The starting design is an antibody Fv set against a C-type lysozyme inhibitor domain-containing protein from Cupriavidus.

Target sequence: MPRHLILSRTRIVALLAFVCASATAQAARAPGIDGVRFPEVRTMRYQCDGGKTLTVRYFNSQDNQAAVFRIDGKPVLAVSTVAASGARYVGGRYEWWTKGESGTLRDLMQAENAAPVLADCKAGS

Starting design: VH: EVQLVESGAEVKKPGSSVKVSCKASGDTLSFYAISWVRQAPGQGLEWMGGIFPSVGNRNYAQKFQGRVTITADESTSTAYMELSSLRSEDTAVYYCARIPGGDDSSSDSEDDQQVWGQGTTVTVSS VL: QSALTQPASVSGSLGQSVTISCTGSSSYIGGYNEVSWYQQHPGKAPNLMIYDTNRPSGVSNRFSGSKSGNTASLTISGLQAEDEADYYCSSEGFNTPIVFGGGTKLTVL

A model of the two together, with the target as the first chain:
Amino acid sequence: MPRHLILSRTRIVALLAFVCASATAQAARAPGIDGVRFPEVRTMRYQCDGGKTLTVRYFNSQDNQAAVFRIDGKPVLAVSTVAASGARYVGGRYEWWTKGESGTLRDLMQAENAAPVLADCKAGS
Amino acid sequence: EVQLVESGAEVKKPGSSVKVSCKASGDTLSFYAISWVRQAPGQGLEWMGGIFPSVGNRNYAQKFQGRVTITADESTSTAYMELSSLRSEDTAVYYCARIPGGDDSSSDSEDDQQVWGQGTTVTVSS
Amino acid sequence: QSALTQPASVSGSLGQSVTISCTGSSSYIGGYNEVSWYQQHPGKAPNLMIYDTNRPSGVSNRFSGSKSGNTASLTISGLQAEDEADYYCSSEGFNTPIVFGGGTKLTVL
């Protein structure tokens, strides 16, 4: 048998590796913390004043809602609090409050009338 | 212009449930919070809870926790409020309201409009 | 008990100004709390007049809202007969549930 048939085995190994990568997608089930699960996840991208951007991931269930966003590269977990207008999330020192298509990020360790960390953030792409 | 149209009046017995619908026309439901507010006869306004469909957020007043469920169907632009274990003191007019967006940079005056449904009278009696 | 306090009634003559107060603790009125004002005519749904300190489109500039300390105020200038209604304040804040005041009946004389 010519040695040229041995070279086709490399392509079979590549196909198996591709199948194994597809199997890992099954591990991406709903995120949760100790019995609190979030079957719905939404991602919103915002354009803010000063050319700044914010990406917020929203984690939802019937009874619990949370948001994750990054400040200076560090993730912040913010949990939902009561709001009649829009949605308000608080985590660490931060408040993210979105109403309509826009949102405001505040640092709650600052004075009550301090400028927001991110202002006039508009949902878009 | 946006309108909110609620389902018709209901007469219920104590211990039962009621589900009021609130259909938006002329705009999408997704970018606006929908609140549910009730008013008992001769009384003031009472916020029950709300939903912000675009991000999937839901909140309930503590008084109604465990008895109220607020949902939305974005495909039909319809929000729902279900109140269970009804009592005679739940007799009220139930309003849905779309609260204007917080887009302060918008110059379009239509983005500031609030809209209320016509109200749904729910009577709970034996 | 009552988290926001409004006077039960106020009155004013045509063309005058009136102010309706809404008082709460710092947890309800102070700080980042947003205070709104609603007008309700008999048999009708409420109508938003002031959102935080902003006036929605279509609301007359005779209506203005302000907040100082633990008190929010609605001022109606140039009173007209159609201003006779019930007025409710509401508060939404970082650490509070959304609440309405008890309402104020405005009578135009």

Every structure and binding outcome here comes from computation, not experiment. Binder residues are marked HC (heavy chain) or LC (light chain) and numbered sequentially along each chain.

Both chains gather around the target's V82–G86 loop. HC W47, HC F52 and LC I98 rest against it, while HC S35 and LC E92 hydrogen-bond to it. CDR-H2 also reaches target R42, N60 and Y89, and LC E34 forms a salt bridge with target K99. Each design is compared with its parent, the best design up to that point.

## Design 1: HC R58Q

With HC R58Q, the binder is predicted to bind far more readily. The arginine hydrogen-bonds to target Q65 through its backbone, whereas the glutamine bonds to the backbone of target Q62. HC N59 also gains a bond to target A83, and LC P97 meets target V82. The shorter, neutral side chain may help CDR-H2 settle. This design becomes the parent.

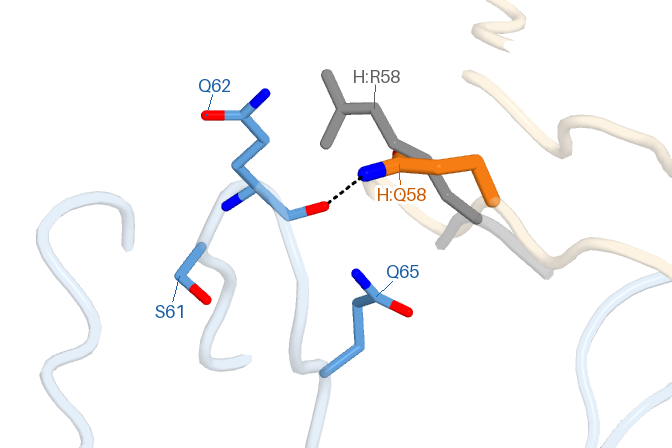
HC R58Q, with the old side chain in gray, the new one in orange, and target S61, Q62 and Q65 in blue. These views use one predicted model apiece and draw its polar contacts as dashes; some don't hold up in repeat predictions, and the text doesn't count them.

## Design 2: HC F52I and LC E92Q

As long as HC F52I and LC E92Q are included, the binder is expected to fall far short of the parent. In the parent, HC F52 lies across target G86, A87 and T98–G100, and LC E92 hydrogen-bonds to target A84 and S85. The variant cannot be placed reliably, so losing the ring, the carboxylate or both could be responsible.

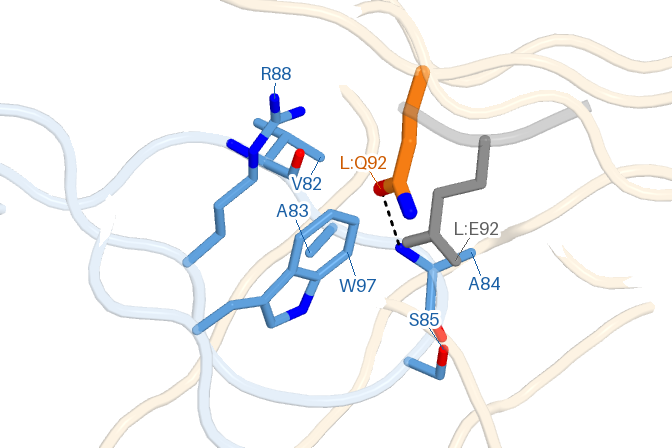
LC E92Q beside target A84, S85, R88 and W97.

## Design 3: HC P53W and HC S106N

All told, the variant with HC P53W and HC S106N binds more weakly in the model. Tryptophan keeps proline's backbone hydrogen bond to target R42 but adds no packing for its bulk. HC 106 makes no lasting contact either way, and HC I99 loses touch with target A84. These small differences leave the cause unclear.

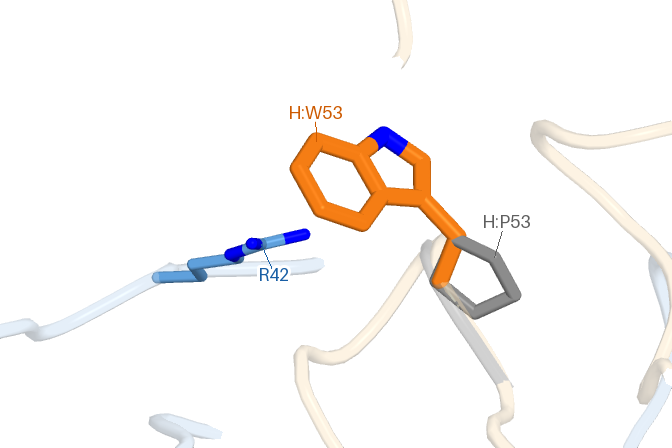
HC P53W beside target R42.

## Design 4: HC F31K and HC D104E

Once HC F31K and HC D104E are in the sequence, predicted affinity is about the same. The phenylalanine touches target M44, G100, E101 and A123, and lysine keeps only E101. HC A33 leaves target S85, but HC Y32 picks up target G100, perhaps compensating. Neither acid at HC 104 holds a contact.

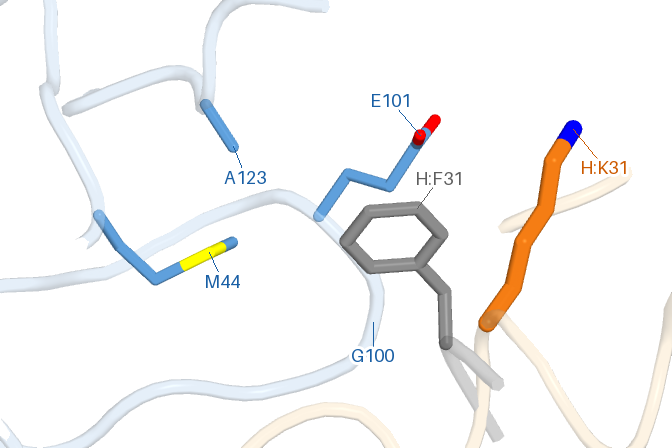
HC F31K with target M44, G100, E101 and A123.

## Design 5: HC F31K and LC E92Y

Carrying HC F31K and LC E92Y, the binder is predicted to bind far less readily. No dependable complex emerges. Since design 4 tolerates HC F31K, suspicion falls on LC E92Y: a bulky tyrosine probably cannot reproduce the glutamate's hydrogen bonds to target A84 and S85.

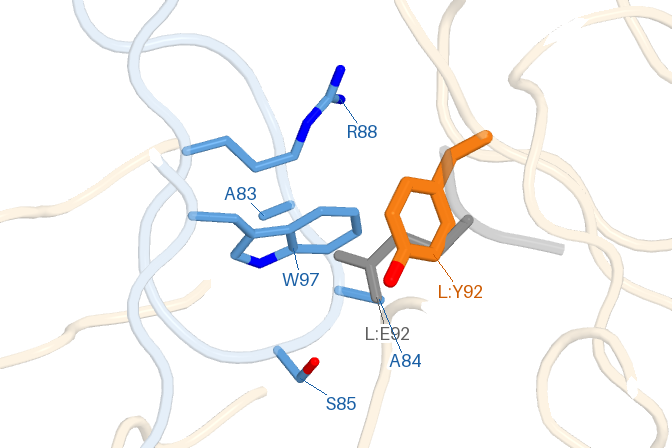
LC E92Y among target A83, A84, S85 and W97.

## Design 6: HC D111N and LC E92L

With HC D111N and LC E92L included, the binder is expected to underperform the parent by a wide margin. Its placement is again uncertain. HC D111 only grazes target E101 in the parent, so the likelier cause is the leucine, whose side chain cannot hydrogen-bond to the target loop. Neither change is tested alone.

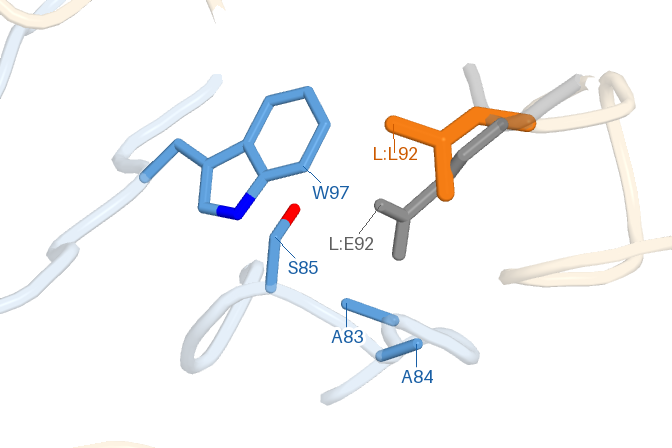
LC E92L, laid onto the parent's pose, with target A83, A84, S85 and W97.

## Design 7: HC P53E and HC G101E

Overall, the variant with HC P53E and HC G101E is predicted to bind more weakly. HC E53 adds a salt bridge to its backbone bond with target R42. HC E101 meets target K99 and G100 and bonds to target S102, where glycine made little contact. However, HC F31 loses target M44 and HC A33 loses target S85. The new polar contacts may not repay the lost packing and the cost of stripping water from the acids.

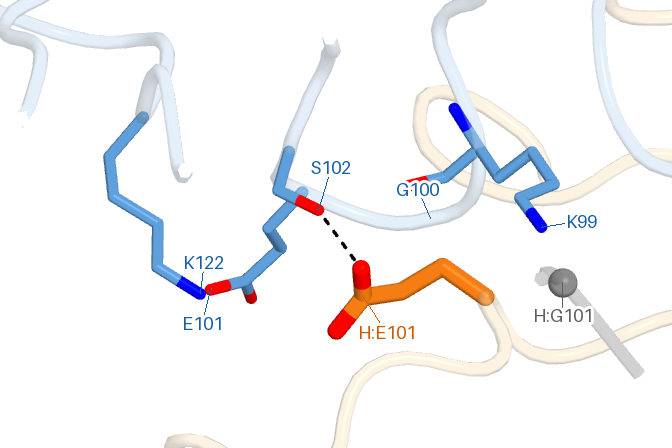
HC G101E, with the parent laid onto the new pose, near target K99, G100 and S102.

## Design 8: HC F52P and HC V55Y

Once HC F52P and HC V55Y are in place, computed affinity is far lower. The model finds no trustworthy arrangement. Proline removes the ring covering target G86 and A87 and may distort CDR-H2, while tyrosine may crowd the spot where valine meets target Y58 and N60. Their effects cannot be separated.

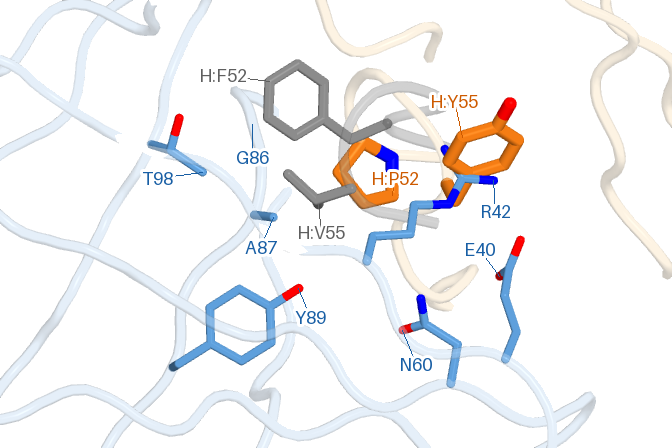
HC F52P and HC V55Y, laid onto the parent's pose, with target R42, N60, G86 and A87.

## Design 9: HC Q58R and LC F94R

Given HC Q58R and LC F94R, the binder is predicted to bind much as before. Arginine at HC 58 gives up the bond to target Q62. LC F94 lies against target R88 and L108; its replacement forms salt bridges with target E95 and E112 but sits near the positive target R88 and R106. Since HC Q58R reverses the large gain of design 1, LC F94R plausibly offsets a loss.

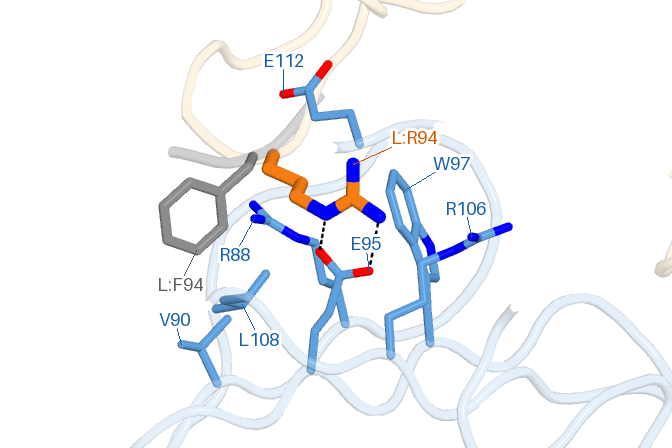
LC F94R among target R88, E95, R106, L108 and E112.

## Design 10: HC F31K and LC F94R

As long as HC F31K and LC F94R are both present, the binder is expected to outbind the parent. HC K31 trades the ring's broad packing for a salt bridge with target E101. LC R94 keeps phenylalanine's contact with target L108, reaches target E112 and bonds through its backbone to target R88. HC G102 also gains a backbone bond to target K99. Positive side chains may suit these acidic neighbors, and this time HC Q58 is retained. Both changes carry forward.

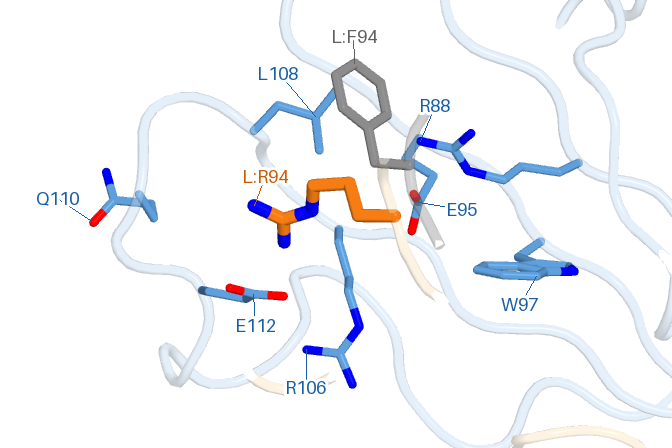
LC F94R with target R88, L108, Q110 and E112.

## Design 11: HC D104E and LC Y32V

All told, the variant with HC D104E and LC Y32V shows little difference in modelled binding. Valine touches target E112 as tyrosine does, suggesting the ring is dispensable here. HC 104 loses a faint contact with target R106, and HC G102 loses its bond to target K99, at no evident net cost.

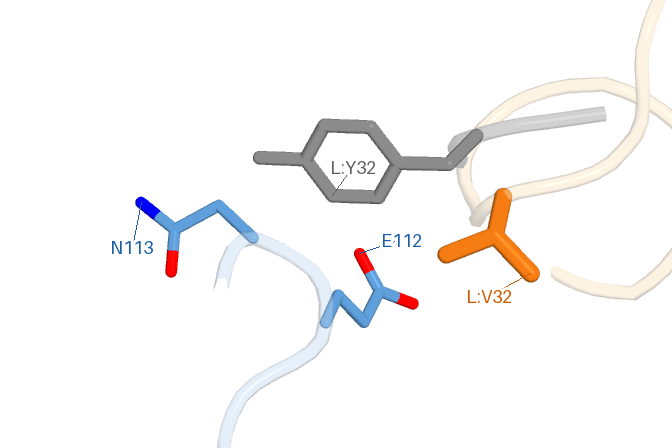
LC Y32V beside target E112 and N113.

## Design 12: HC G56Y and HC G101Q

Once HC G56Y and HC G101Q are introduced, predicted affinity is lower. Both glycines only skim the target, whereas the tyrosine presses on target E40 and N60 and the glutamine on target K99. Meanwhile HC Q58 loses its bonds to target S61 and Q62, and HC G102 its bond to target K99. The added bulk may push neighboring residues out of position.

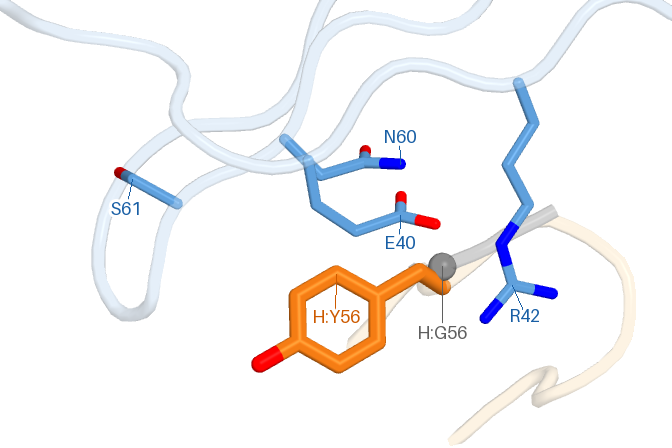
HC G56Y with target E40, R42, N60 and S61.

## Design 13: HC N57I and HC Q58R

With HC N57I and HC Q58R, the binder is predicted to bind far less readily. Isoleucine still touches target A87 but cannot make asparagine's hydrogen bonds to target S80 and Y89. Arginine forfeits the bonds to target S61 and Q62, and HC W47 and HC N59 both let go of target A83. Design 1 implicates HC Q58R, and losing the asparagine probably adds to the cost.

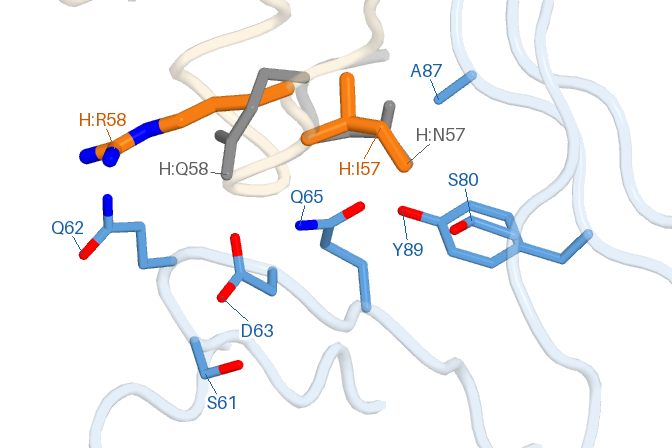
HC N57I and HC Q58R with target S61, Q62, S80, A87 and Y89.

## Design 14: HC S54M and HC G102D

With HC S54M and HC G102D included, the binder is expected to outbind the parent. Methionine keeps serine's backbone bond to target R42 and extends over target M44, G100 and E101, much of the patch HC F31 covers in earlier designs. HC D102 merely brushes target K99, losing glycine's backbone bond. The methionine's packing is the likelier benefit, though it is not tested alone. Both changes carry forward.

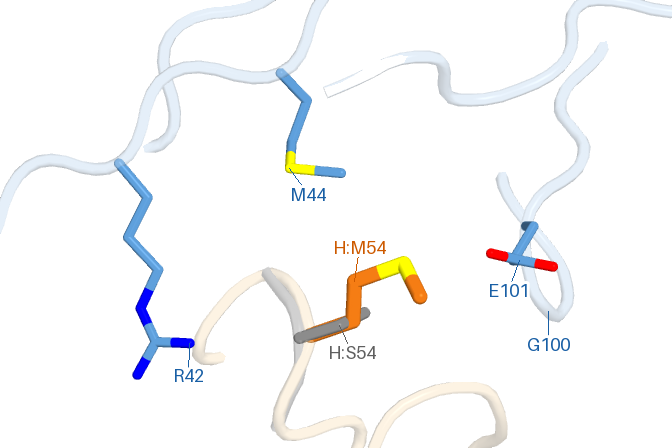
HC S54M with target R42, M44, G100 and E101.

## Design 15: HC K31F

On balance, the HC K31F variant binds more weakly in the model. Both side chains touch target E101, and LC R94 even gains a salt bridge with target E95, so the contacts do not explain the drop. This single change does show that lysine is preferred in this parent, possibly because it complements the nearby acid.

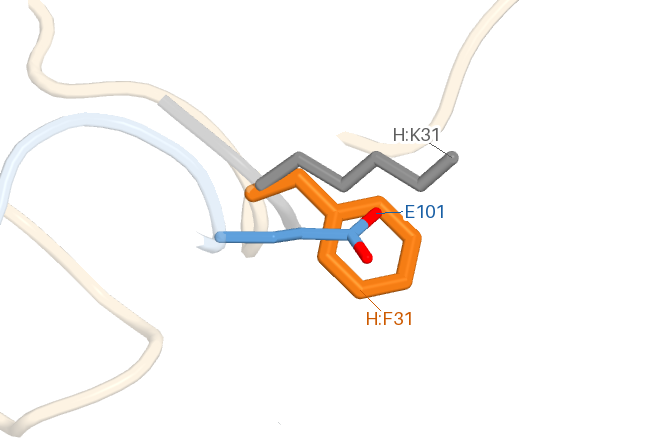
HC K31F beside target E101.

## Design 16: LC N95Q

Once LC N95Q is in the sequence, computed affinity is essentially unchanged. Asparagine has no stable contact, and the longer glutamine only just reaches target E112. The salt bridge between LC R94 and target E95 appears again, without apparent benefit. The parent stays.

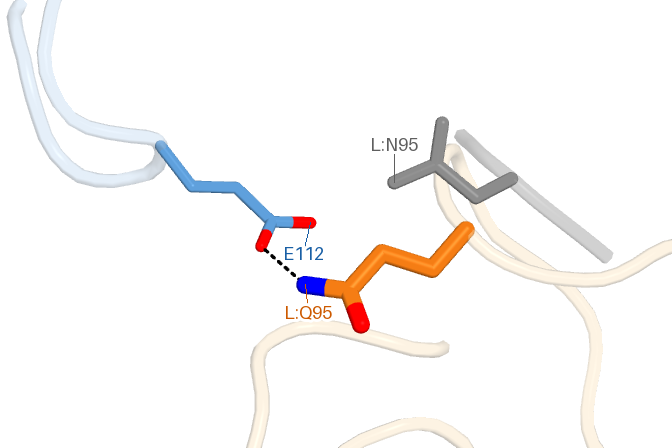
LC N95Q beside target E112.

## The resulting binder

Design 14 is the best overall and is predicted to bind far better than the start, in a confidently modelled complex. It carries HC F31K, HC S54M, HC R58Q, HC G102D and LC F94R.

Final sequence: VH: EVQLVESGAEVKKPGSSVKVSCKASGDTLSKYAISWVRQAPGQGLEWMGGIFPMVGNQNYAQKFQGRVTITADESTSTAYMELSSLRSEDTAVYYCARIPGDDDSSSDSEDDQQVWGQGTTVTVSS VL: QSALTQPASVSGSLGQSVTISCTGSSSYIGGYNEVSWYQQHPGKAPNLMIYDTNRPSGVSNRFSGSKSGNTASLTISGLQAEDEADYYCSSEGRNTPIVFGGGTKLTVL

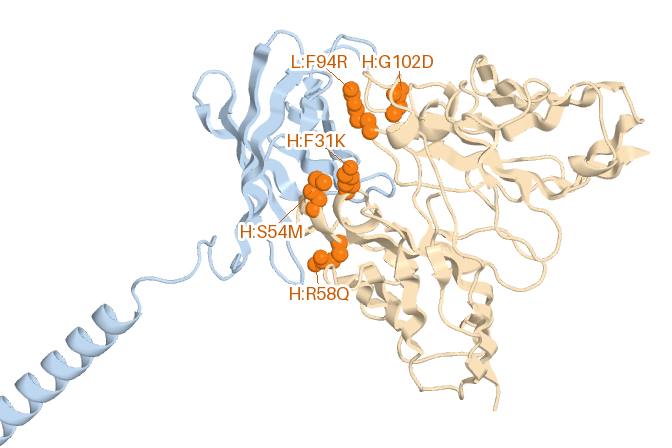
The whole final complex, with the target in pale blue, the binder in pale orange, and side chains that differ from the start as orange spheres.

## What this target wants

The predictions favor a binder that grips the target's V82–G86 loop, with glutamate at LC 92 accepting hydrogen bonds and phenylalanine at HC 52 supplying a broad nonpolar face. Every design replacing either fares far worse, although each also carries a second change. Alongside these, the predictions favor neutral amides: HC N57 for target S80 and Y89, and HC Q58 for the backbone of target S61 and Q62. Glutamine over arginine at HC 58 is the clearest single gain.

Around that core, the favored combination is lysine at HC 31 near target E101, a flexible hydrophobic methionine at HC 54 over target M44, and arginine at LC 94 along target L108 and E112. HC 104, LC 32 and LC 95 appear tolerant of the changes tried.

The predictions argue against replacing HC P53 or enlarging HC G56 and HC G101, though that evidence also comes from paired changes. They give no consistent reward for an extra salt bridge, so weigh each new contact against the packing and hydrogen bonds it displaces.